# A nanobody against an LSM domain protein from Eubacteriales

A tyrosine on one of the target's strands marked this binding site, with hydrophobic side chains nearby and acidic loops beyond. The target was an LSM domain protein from Eubacteriales, possibly one domain of a longer chain, and the binder was a nanobody (VHH) of 126 residues. All structures were computed, and every verdict of better, worse or unchanged binding came from calculation rather than measurement.

Target sequence: MVNIWDFANSSIVKLRTIEGNEYKGKVVCVDDAEEDEEVTEDSITIDVKGKYIGFNQSEIEIIEEVK

Starting nanobody: QVQLVESGGGLVQPGGSLRLSCAASGSISSNYVNGWYRQAPGKQRELVAHIFRRGRTNYADSVKGRFTISRDNAKNTVYLQMNSLKPEDTAVYYCNEWGGYYDTSLSIWIFEPISWGQGTQVTVSS

Numbering runs sequentially along each chain, without an antibody scheme. In the starting model, the binder's His50, Phe52, Trp98 and Phe111 surrounded target Tyr52. Binder Trp109 and Phe111 also formed backbone hydrogen bonds with target Gly54 and Tyr52, respectively.

At each step, a script made replacements in the best design so far, and the variant was compared with that design. Replacements were carried forward only where stated.

## CDR2 and its surroundings

Step 1 made R56L and N58T, and the variant ranked about the same as the start. Binder Arg56 had rested against target Trp5 and Val30, hydrogen-bonded to the Val30 backbone and formed a salt bridge with Asp31. Leucine traded all of this for contact with target Val28, while Thr58, like the asparagine before it, only grazed the target.

Binder Val33 gained contact with target Tyr52, while the contacts of binder Phe52 with target Cys29 and binder Arg54 with target Glu34 diminished. The arginine's polar bonds at position 56 appeared dispensable.

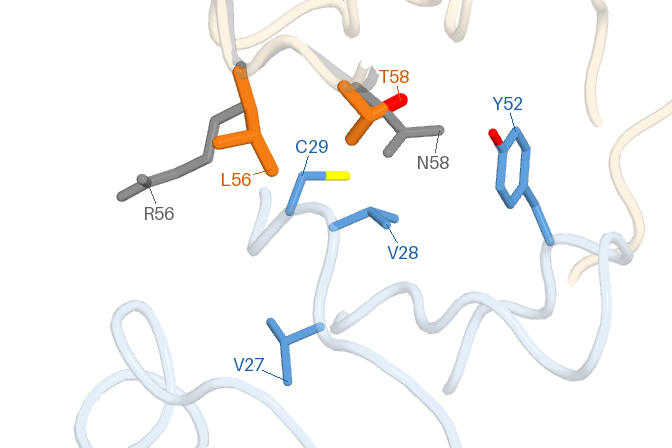
R56L and N58T near target Val28, Cys29 and Tyr52, with the old binder laid onto the new pose; old side chains are gray, new ones orange and target residues blue. Here and below, any dashes link polar atoms that lie close in one sampled model; only those that persist from model to model count as bonds in the text.

In step 2, H50Y with R53I ranked worse. Binder His50 had both touched and hydrogen-bonded to target Tyr52, whereas the longer tyrosine lay against target Val28 and Cys29 and bonded to the Val28 backbone. Ile53 lost the arginine's faint contact with target Val39.

Binder Asn58 gained a bond to the Val28 backbone, but Phe52 left that valine and Arg54 lost its salt bridge to target Glu34. A bulkier ring at position 50 may have unsettled its neighbours.

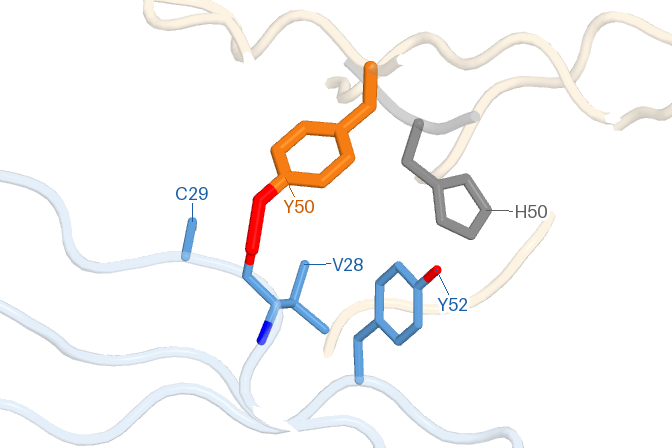
H50Y beside target Val28, Cys29 and Tyr52.

Step 3 combined R56L, N58R and F111S, which together were expected to hurt. Leu56 again gave up the arginine's bonds, this time touching target Cys29, and Arg58 reached target Val28 and its backbone. In CDR3, Ser111 kept the backbone bond to target Tyr52 but lacked the ring that had covered Thr45 and Tyr52. Since R56L had been tolerated in step 1, the missing ring was a plausible cause, though Arg58 may have contributed.

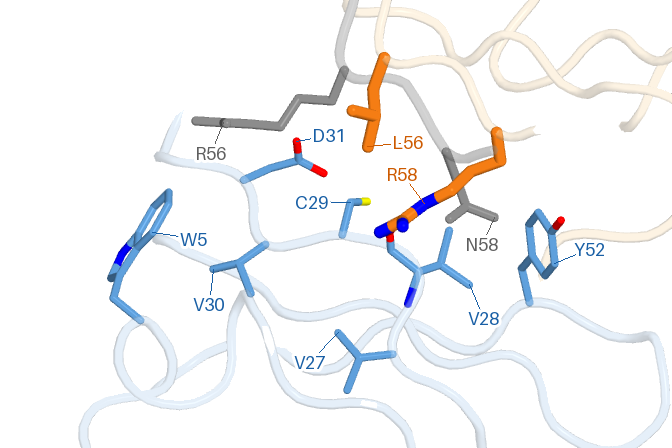
R56L and N58R among target Trp5, Val28, Cys29, Val30 and Asp31.

With F52L, R54K and L106I, the design in step 4 ranked lower. Binder Leu52 still met target Val28 and Cys29 but no longer reached the target's Tyr52. Lys54 stayed against target Glu34 and kept the bond to the Asp32 backbone, while its salt bridge moved from Glu34 to Asp32. Ile106 brushed target Glu19, Asn21 and Tyr23 just as leucine had. The clearest loss was the contact between aromatic rings, suggesting that hydrophobicity alone was not enough at position 52.

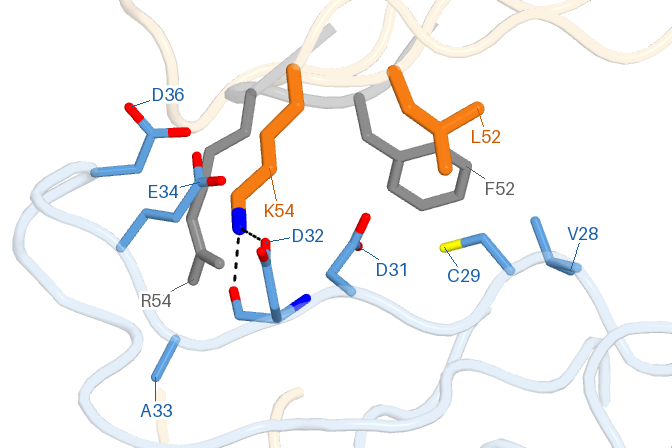
R54K and F52L with target Val28, Cys29, Asp32 and Glu34.

Step 5 introduced F52N and R56N, leaving the nanobody less likely to bind, by the model. Both asparagines hydrogen-bonded to target Asp31, but the phenylalanine's contacts with target Val28, Cys29 and Tyr52 disappeared, as did the arginine's with Trp5 and Val30. Binder Tyr37 gained a bond to target Tyr52, and Arg54 lost its salt bridge to Glu34. Hydrogen bonds, which must compete with water, probably repaid little of the lost nonpolar contact.

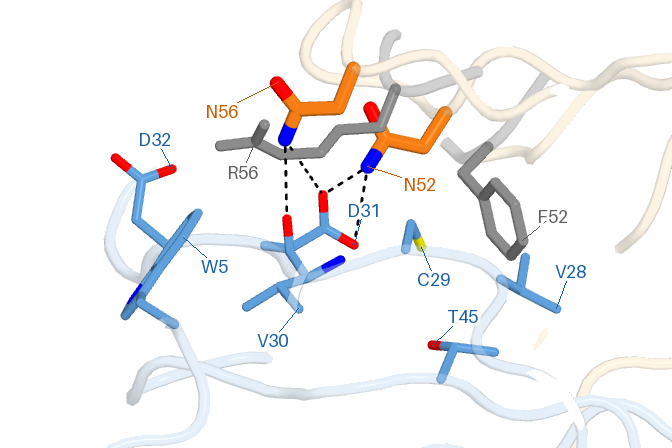
R56N and F52N near target Val28, Cys29, Val30 and Asp31.

## Around the target's Tyr52

The replacements in step 6 were R53K, G100R and F111Y, and the variant ranked better. Binder Lys53 formed a salt bridge with target Glu37, where arginine had only skimmed Val39. Arg100 lightly touched target Val39, where glycine had made no lasting contact. Tyr111 preserved both ring contact and the backbone bond with target Tyr52, although contact with Thr45 lapsed, and binder Tyr102 gained a hydrogen bond to target Glu59.

The new polar contacts suited the acidic loops, but no single replacement could be credited. All three were carried forward.

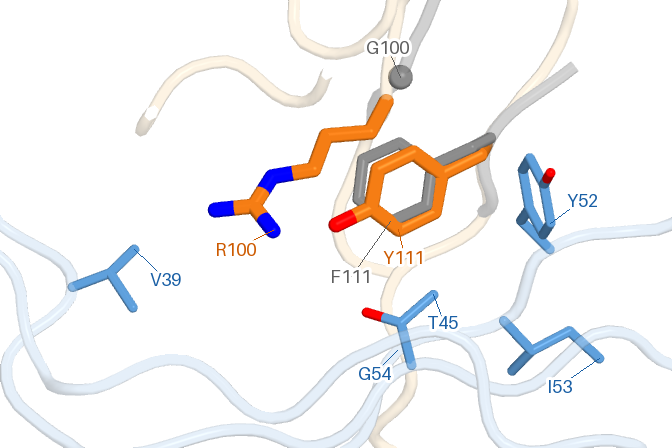
F111Y and G100R with target Val39, Thr45, Tyr52 and Gly54.

Step 7 paired F52S with S107D and ranked far worse. The variant could not be placed reliably on the target, so its contacts were unknown. Binder Phe52 had covered target Val28, Cys29 and Tyr52, and Ser107 had bonded to target Glu19 while touching Glu59. Removing the ring and putting a negative charge beside those glutamates could each have been damaging.

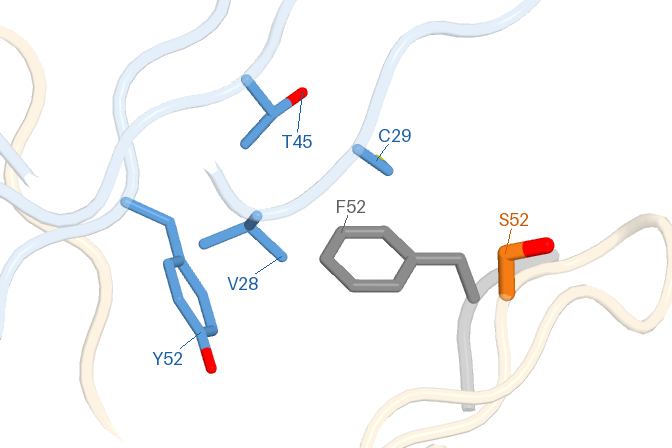
F52S near target Val28, Cys29, Thr45 and Tyr52, with the variant laid onto the earlier design's pose.

In step 8, R56A and N58D were expected to help. Binder Ala56 kept contact with target Cys29 while giving up the arginine's bond to the Val30 backbone. Asn58 had hardly reached the target, but Asp58 formed a salt bridge with target Lys26 and a hydrogen bond with Tyr52. Binder Tyr111 also settled against target Thr45.

Lys26 offered a positive partner on a largely acidic surface, which may have outweighed the closeness of Asp58 to the like charge of target Asp47. Both replacements entered the best design so far.

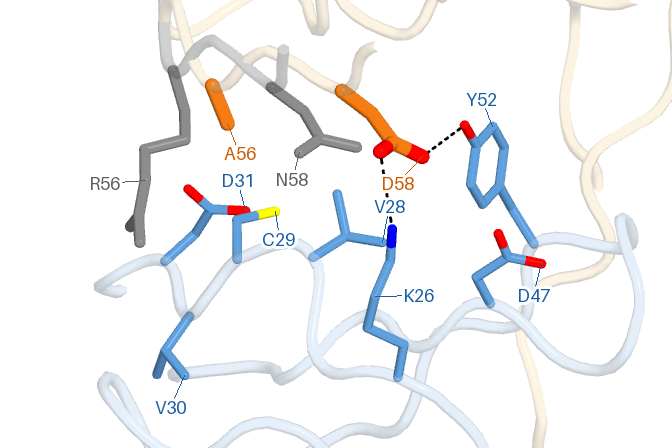
R56A and N58D with target Lys26, Cys29, Val30, Asp47 and Tyr52.

F52V and S107A, tried in step 9, ranked much lower. Binder Phe52 by then lay against target Val28, Thr45 and Tyr52, and the short valine managed only a glancing contact with Cys29. Ala107 still touched target Glu59 but had no hydroxyl to bond with Glu19. Binder Asp58 also moved away from target Asp47 and lost its bond to Tyr52, so shrinking position 52 may have loosened the surrounding CDR2 contacts.

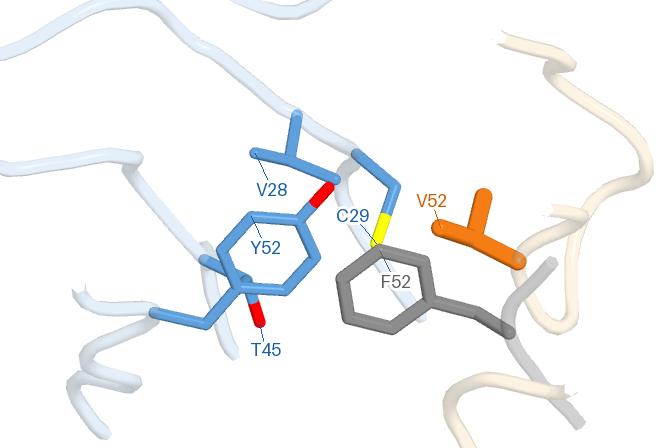
F52V facing target Val28, Cys29, Thr45 and Tyr52.

Step 10 made S30A and Y111N, and the result ranked worse. Binder position 30, in CDR1, had no stable contact with either side chain. Tyr111 had spanned target Thr45, Tyr52 and Ile53, whereas asparagine met only Tyr52, touching it and bonding to its backbone. New hydrogen bonds from binder Tyr32 to target Asp31 and Thr45 evidently did not compensate. As in step 3, a small polar residue seemed a poor substitute for the ring.

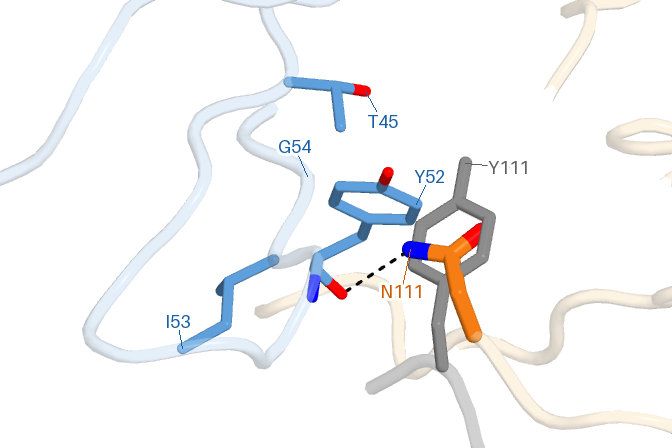
Y111N beside target Thr45, Tyr52, Ile53 and Gly54.

## CDR3, the strand edge and the acidic loops

After F52R, L106Y and W109T in step 11, the nanobody was far less likely to bind, by the model. No dependable pose emerged. The replacements removed the binder Phe52 ring from its hydrophobic patch, along with Trp109, which had lain over target Gly54 and hydrogen-bonded to Asn56. Leu106 had been only loosely associated with target Thr17, Glu19, Asn21 and Tyr23. Losing both aromatic side chains was the likeliest explanation, though their shares could not be separated.

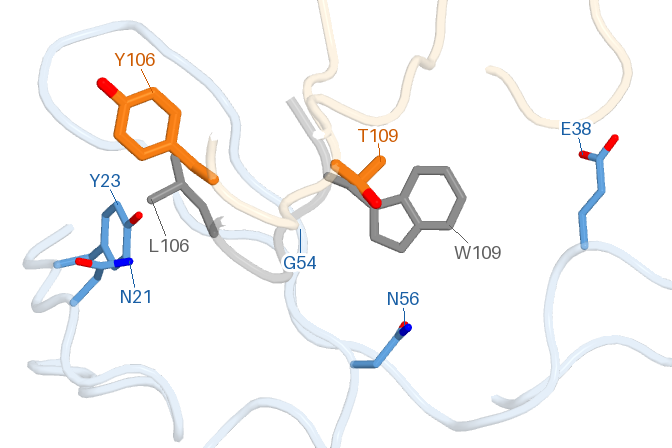
W109T and L106Y with target Asn21, Tyr23, Gly54 and Asn56.

Step 12 brought L106P and S107K, with no real change in rank. Binder Pro106 remained peripheral. Lys107 lay along target Glu19 and Glu59, and a backbone hydrogen bond to Glu19 took the place of the serine's bond, but no salt bridge formed. Meanwhile, binder Tyr102 lost its bond to target Glu59 and Ile108 slipped off Tyr23. Gains and losses may have cancelled.

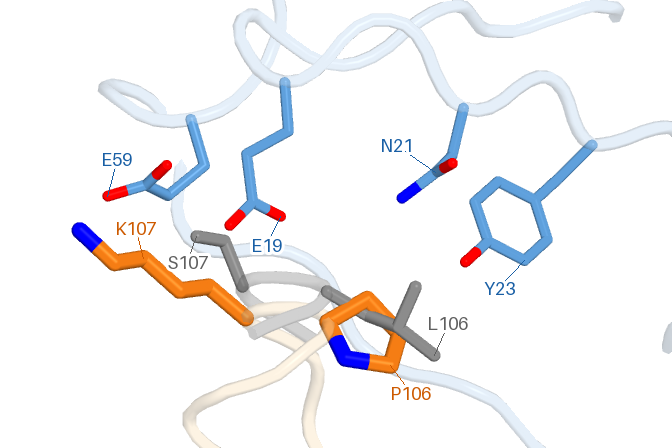
S107K and L106P near target Glu19, Asn21, Tyr23 and Glu59.

In step 13, R54G with Y102R ranked level with the best design so far. Binder Arg54 had rested on target Asp31 and Glu34, and glycine left only a trace of contact with Asp31. Arg102 turned the tyrosine's hydrogen bond with target Glu59 into a salt bridge. Either both changes mattered little, or one offset the other.

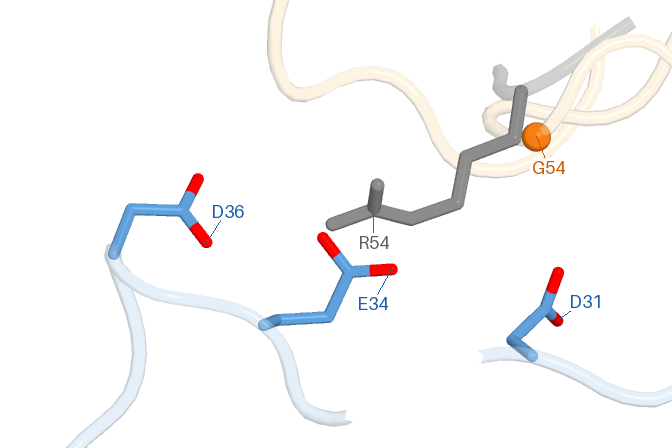
R54G beside target Asp31, Glu34 and Asp36.

Step 14 combined Y102R with I108T, a pair expected to hurt. Binder Arg102 again formed its salt bridge with target Glu59. Ile108 had fitted against target Tyr23, Ile53 and Phe55, and the smaller, more polar threonine lost Tyr23. Because Y102R had also been present in the neutral step 13, poorer filling of this hydrophobic patch was the more likely cause.

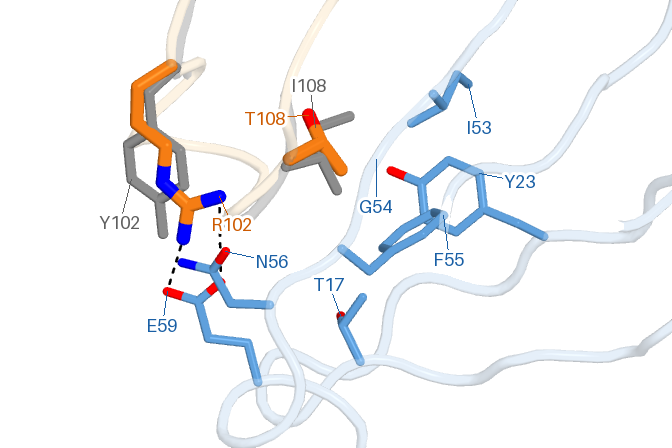
I108T and Y102R with target Tyr23, Ile53, Phe55 and Glu59.

The variant in step 15 carried N31L and W109Q and ranked lower. Binder position 31 stayed clear of the target. Gln109 retained the backbone bond and contact with target Gly54 but lost the tryptophan's hydrogen bond to Asn56. The salt bridge from binder Lys53 to target Glu37, which had lapsed in the best design so far, reappeared. Glycine leaves room on a strand's face for a broad ring, and glutamine probably covered that space less well.

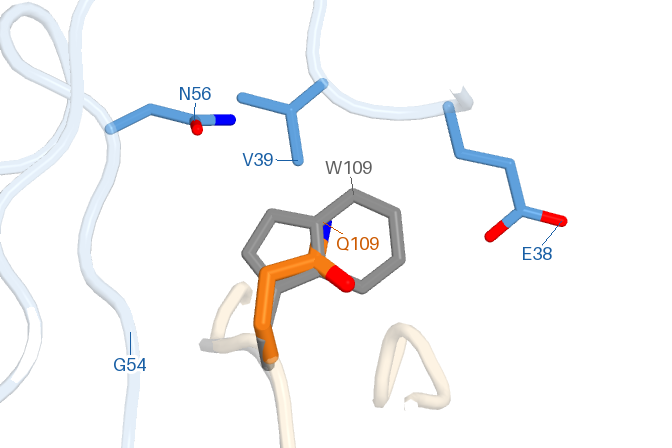
W109Q near target Val39, Gly54 and Asn56.

N31I and S107R made the design in step 16 more likely to bind, by the model. Binder Ile31, like the asparagine, had no lasting target contact. Arg107 extended along target Ile18, Glu19 and Glu59 and formed a salt bridge with Glu19, where serine had made a hydrogen bond. The bridge from binder Lys53 to target Glu37 also returned.

Arginine's reach and broad charged group plausibly achieved what lysine had not in step 12, although an indirect effect of Ile31 could not be excluded. Both replacements were kept.

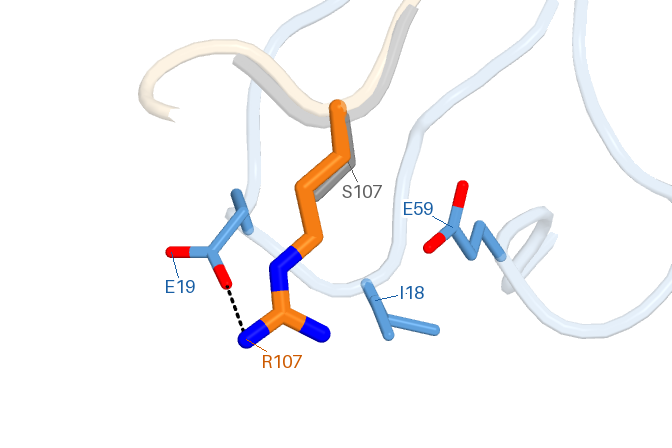
S107R with target Ile18, Glu19 and Glu59.

Step 17 tested Y102E with Y111W, and the pair ranked far lower. Binder Glu102 lost the tyrosine's bond to target Glu59, whose charge it would be expected to repel. Trp111 kept the backbone bond to target Tyr52 and contact with Thr45 and Tyr52, but lost Ile53 and the hydrogen bond that Tyr111 had by then made to Thr45.

Binder Trp98 also left target Tyr52, and Lys53 and Arg54 lost their salt bridges to target Glu37 and Glu34. The added negative charge, the larger ring or both may have shifted the interface.

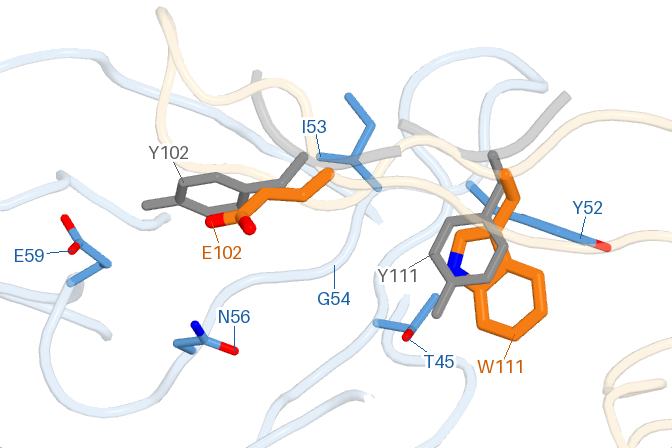
Y111W and Y102E with target Thr45, Tyr52, Ile53 and Glu59.

In step 18, S30H and I108N were expected to hurt greatly. Binder His30 made no stable contact. Asn108 stayed against target Ile53 and Phe55 and exchanged nonpolar contact with Tyr23 for a hydrogen bond, while binder Tyr111 lost touch with target Ile53. Burying an amide among hydrophobic side chains was probably costly, in line with the threonine result in step 14.

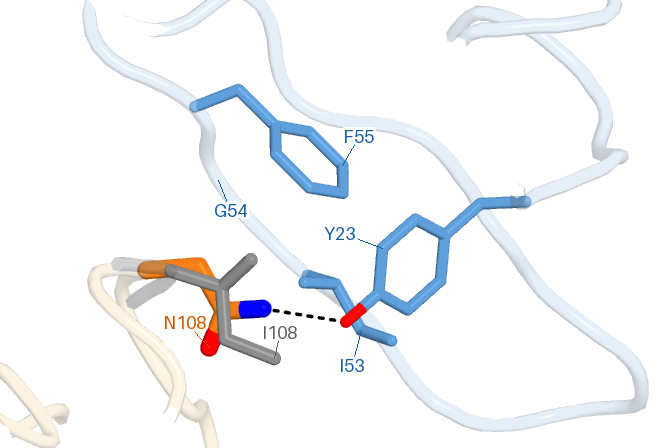
I108N among target Tyr23, Ile53, Gly54 and Phe55.

## The whole interface

The best design overall came from step 16 and carried N31I, R53K, R56A, N58D, G100R, S107R and F111Y. It ranked far better than the start, and its interface was predicted with confidence. Like charges remained close between binder Asp58 and target Asp47, and between binder framework Lys64 and target Lys26.

Final nanobody: QVQLVESGGGLVQPGGSLRLSCAASGSISSIYVNGWYRQAPGKQRELVAHIFKRGATDYADSVKGRFTISRDNAKNTVYLQMNSLKPEDTAVYYCNEWGRYYDTSLRIWIYEPISWGQGTQVTVSS

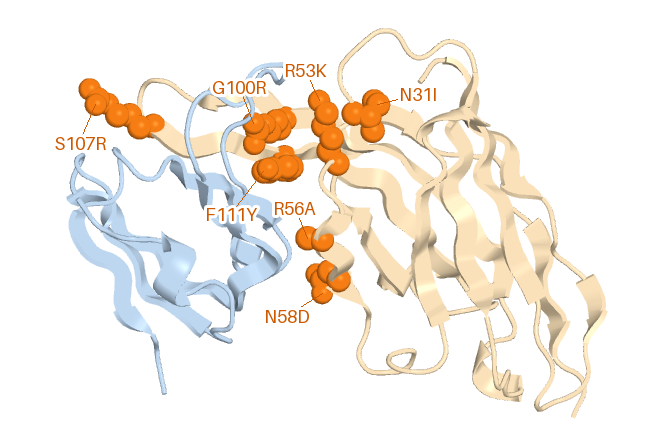
The final complex, with the target in pale blue, the binder in pale orange and side chains that differ from the start as orange spheres.

Replacements always came in groups, so the preferences at single positions were inferred. The predictions favored a core of binder His50, Phe52, Trp98 and Tyr111 around target Tyr52, with hydrophobic Ile108 against target Tyr23, Ile53 and Phe55. They also favored Trp109 over target Gly54, with binder positions 109 and 111 pairing with the target's strand through their backbones.

At the rim, the favored designs matched the local charge: binder Arg107 with target Glu19, Lys53 with Glu37, and Asp58 with Lys26. Binder position 102 suited a hydrogen-bond donor or positive charge facing target Glu59. Positions 54, 56 and 106 appeared more tolerant, and alanine sufficed at 56.

The predictions argued against giving up the aromatic rings at binder positions 52, 109 and 111, and against polar side chains at 108. Larger rings at 50 or 111, and acidic residues at 102 or 107 facing the target's glutamates, appeared only in variants that ranked lower.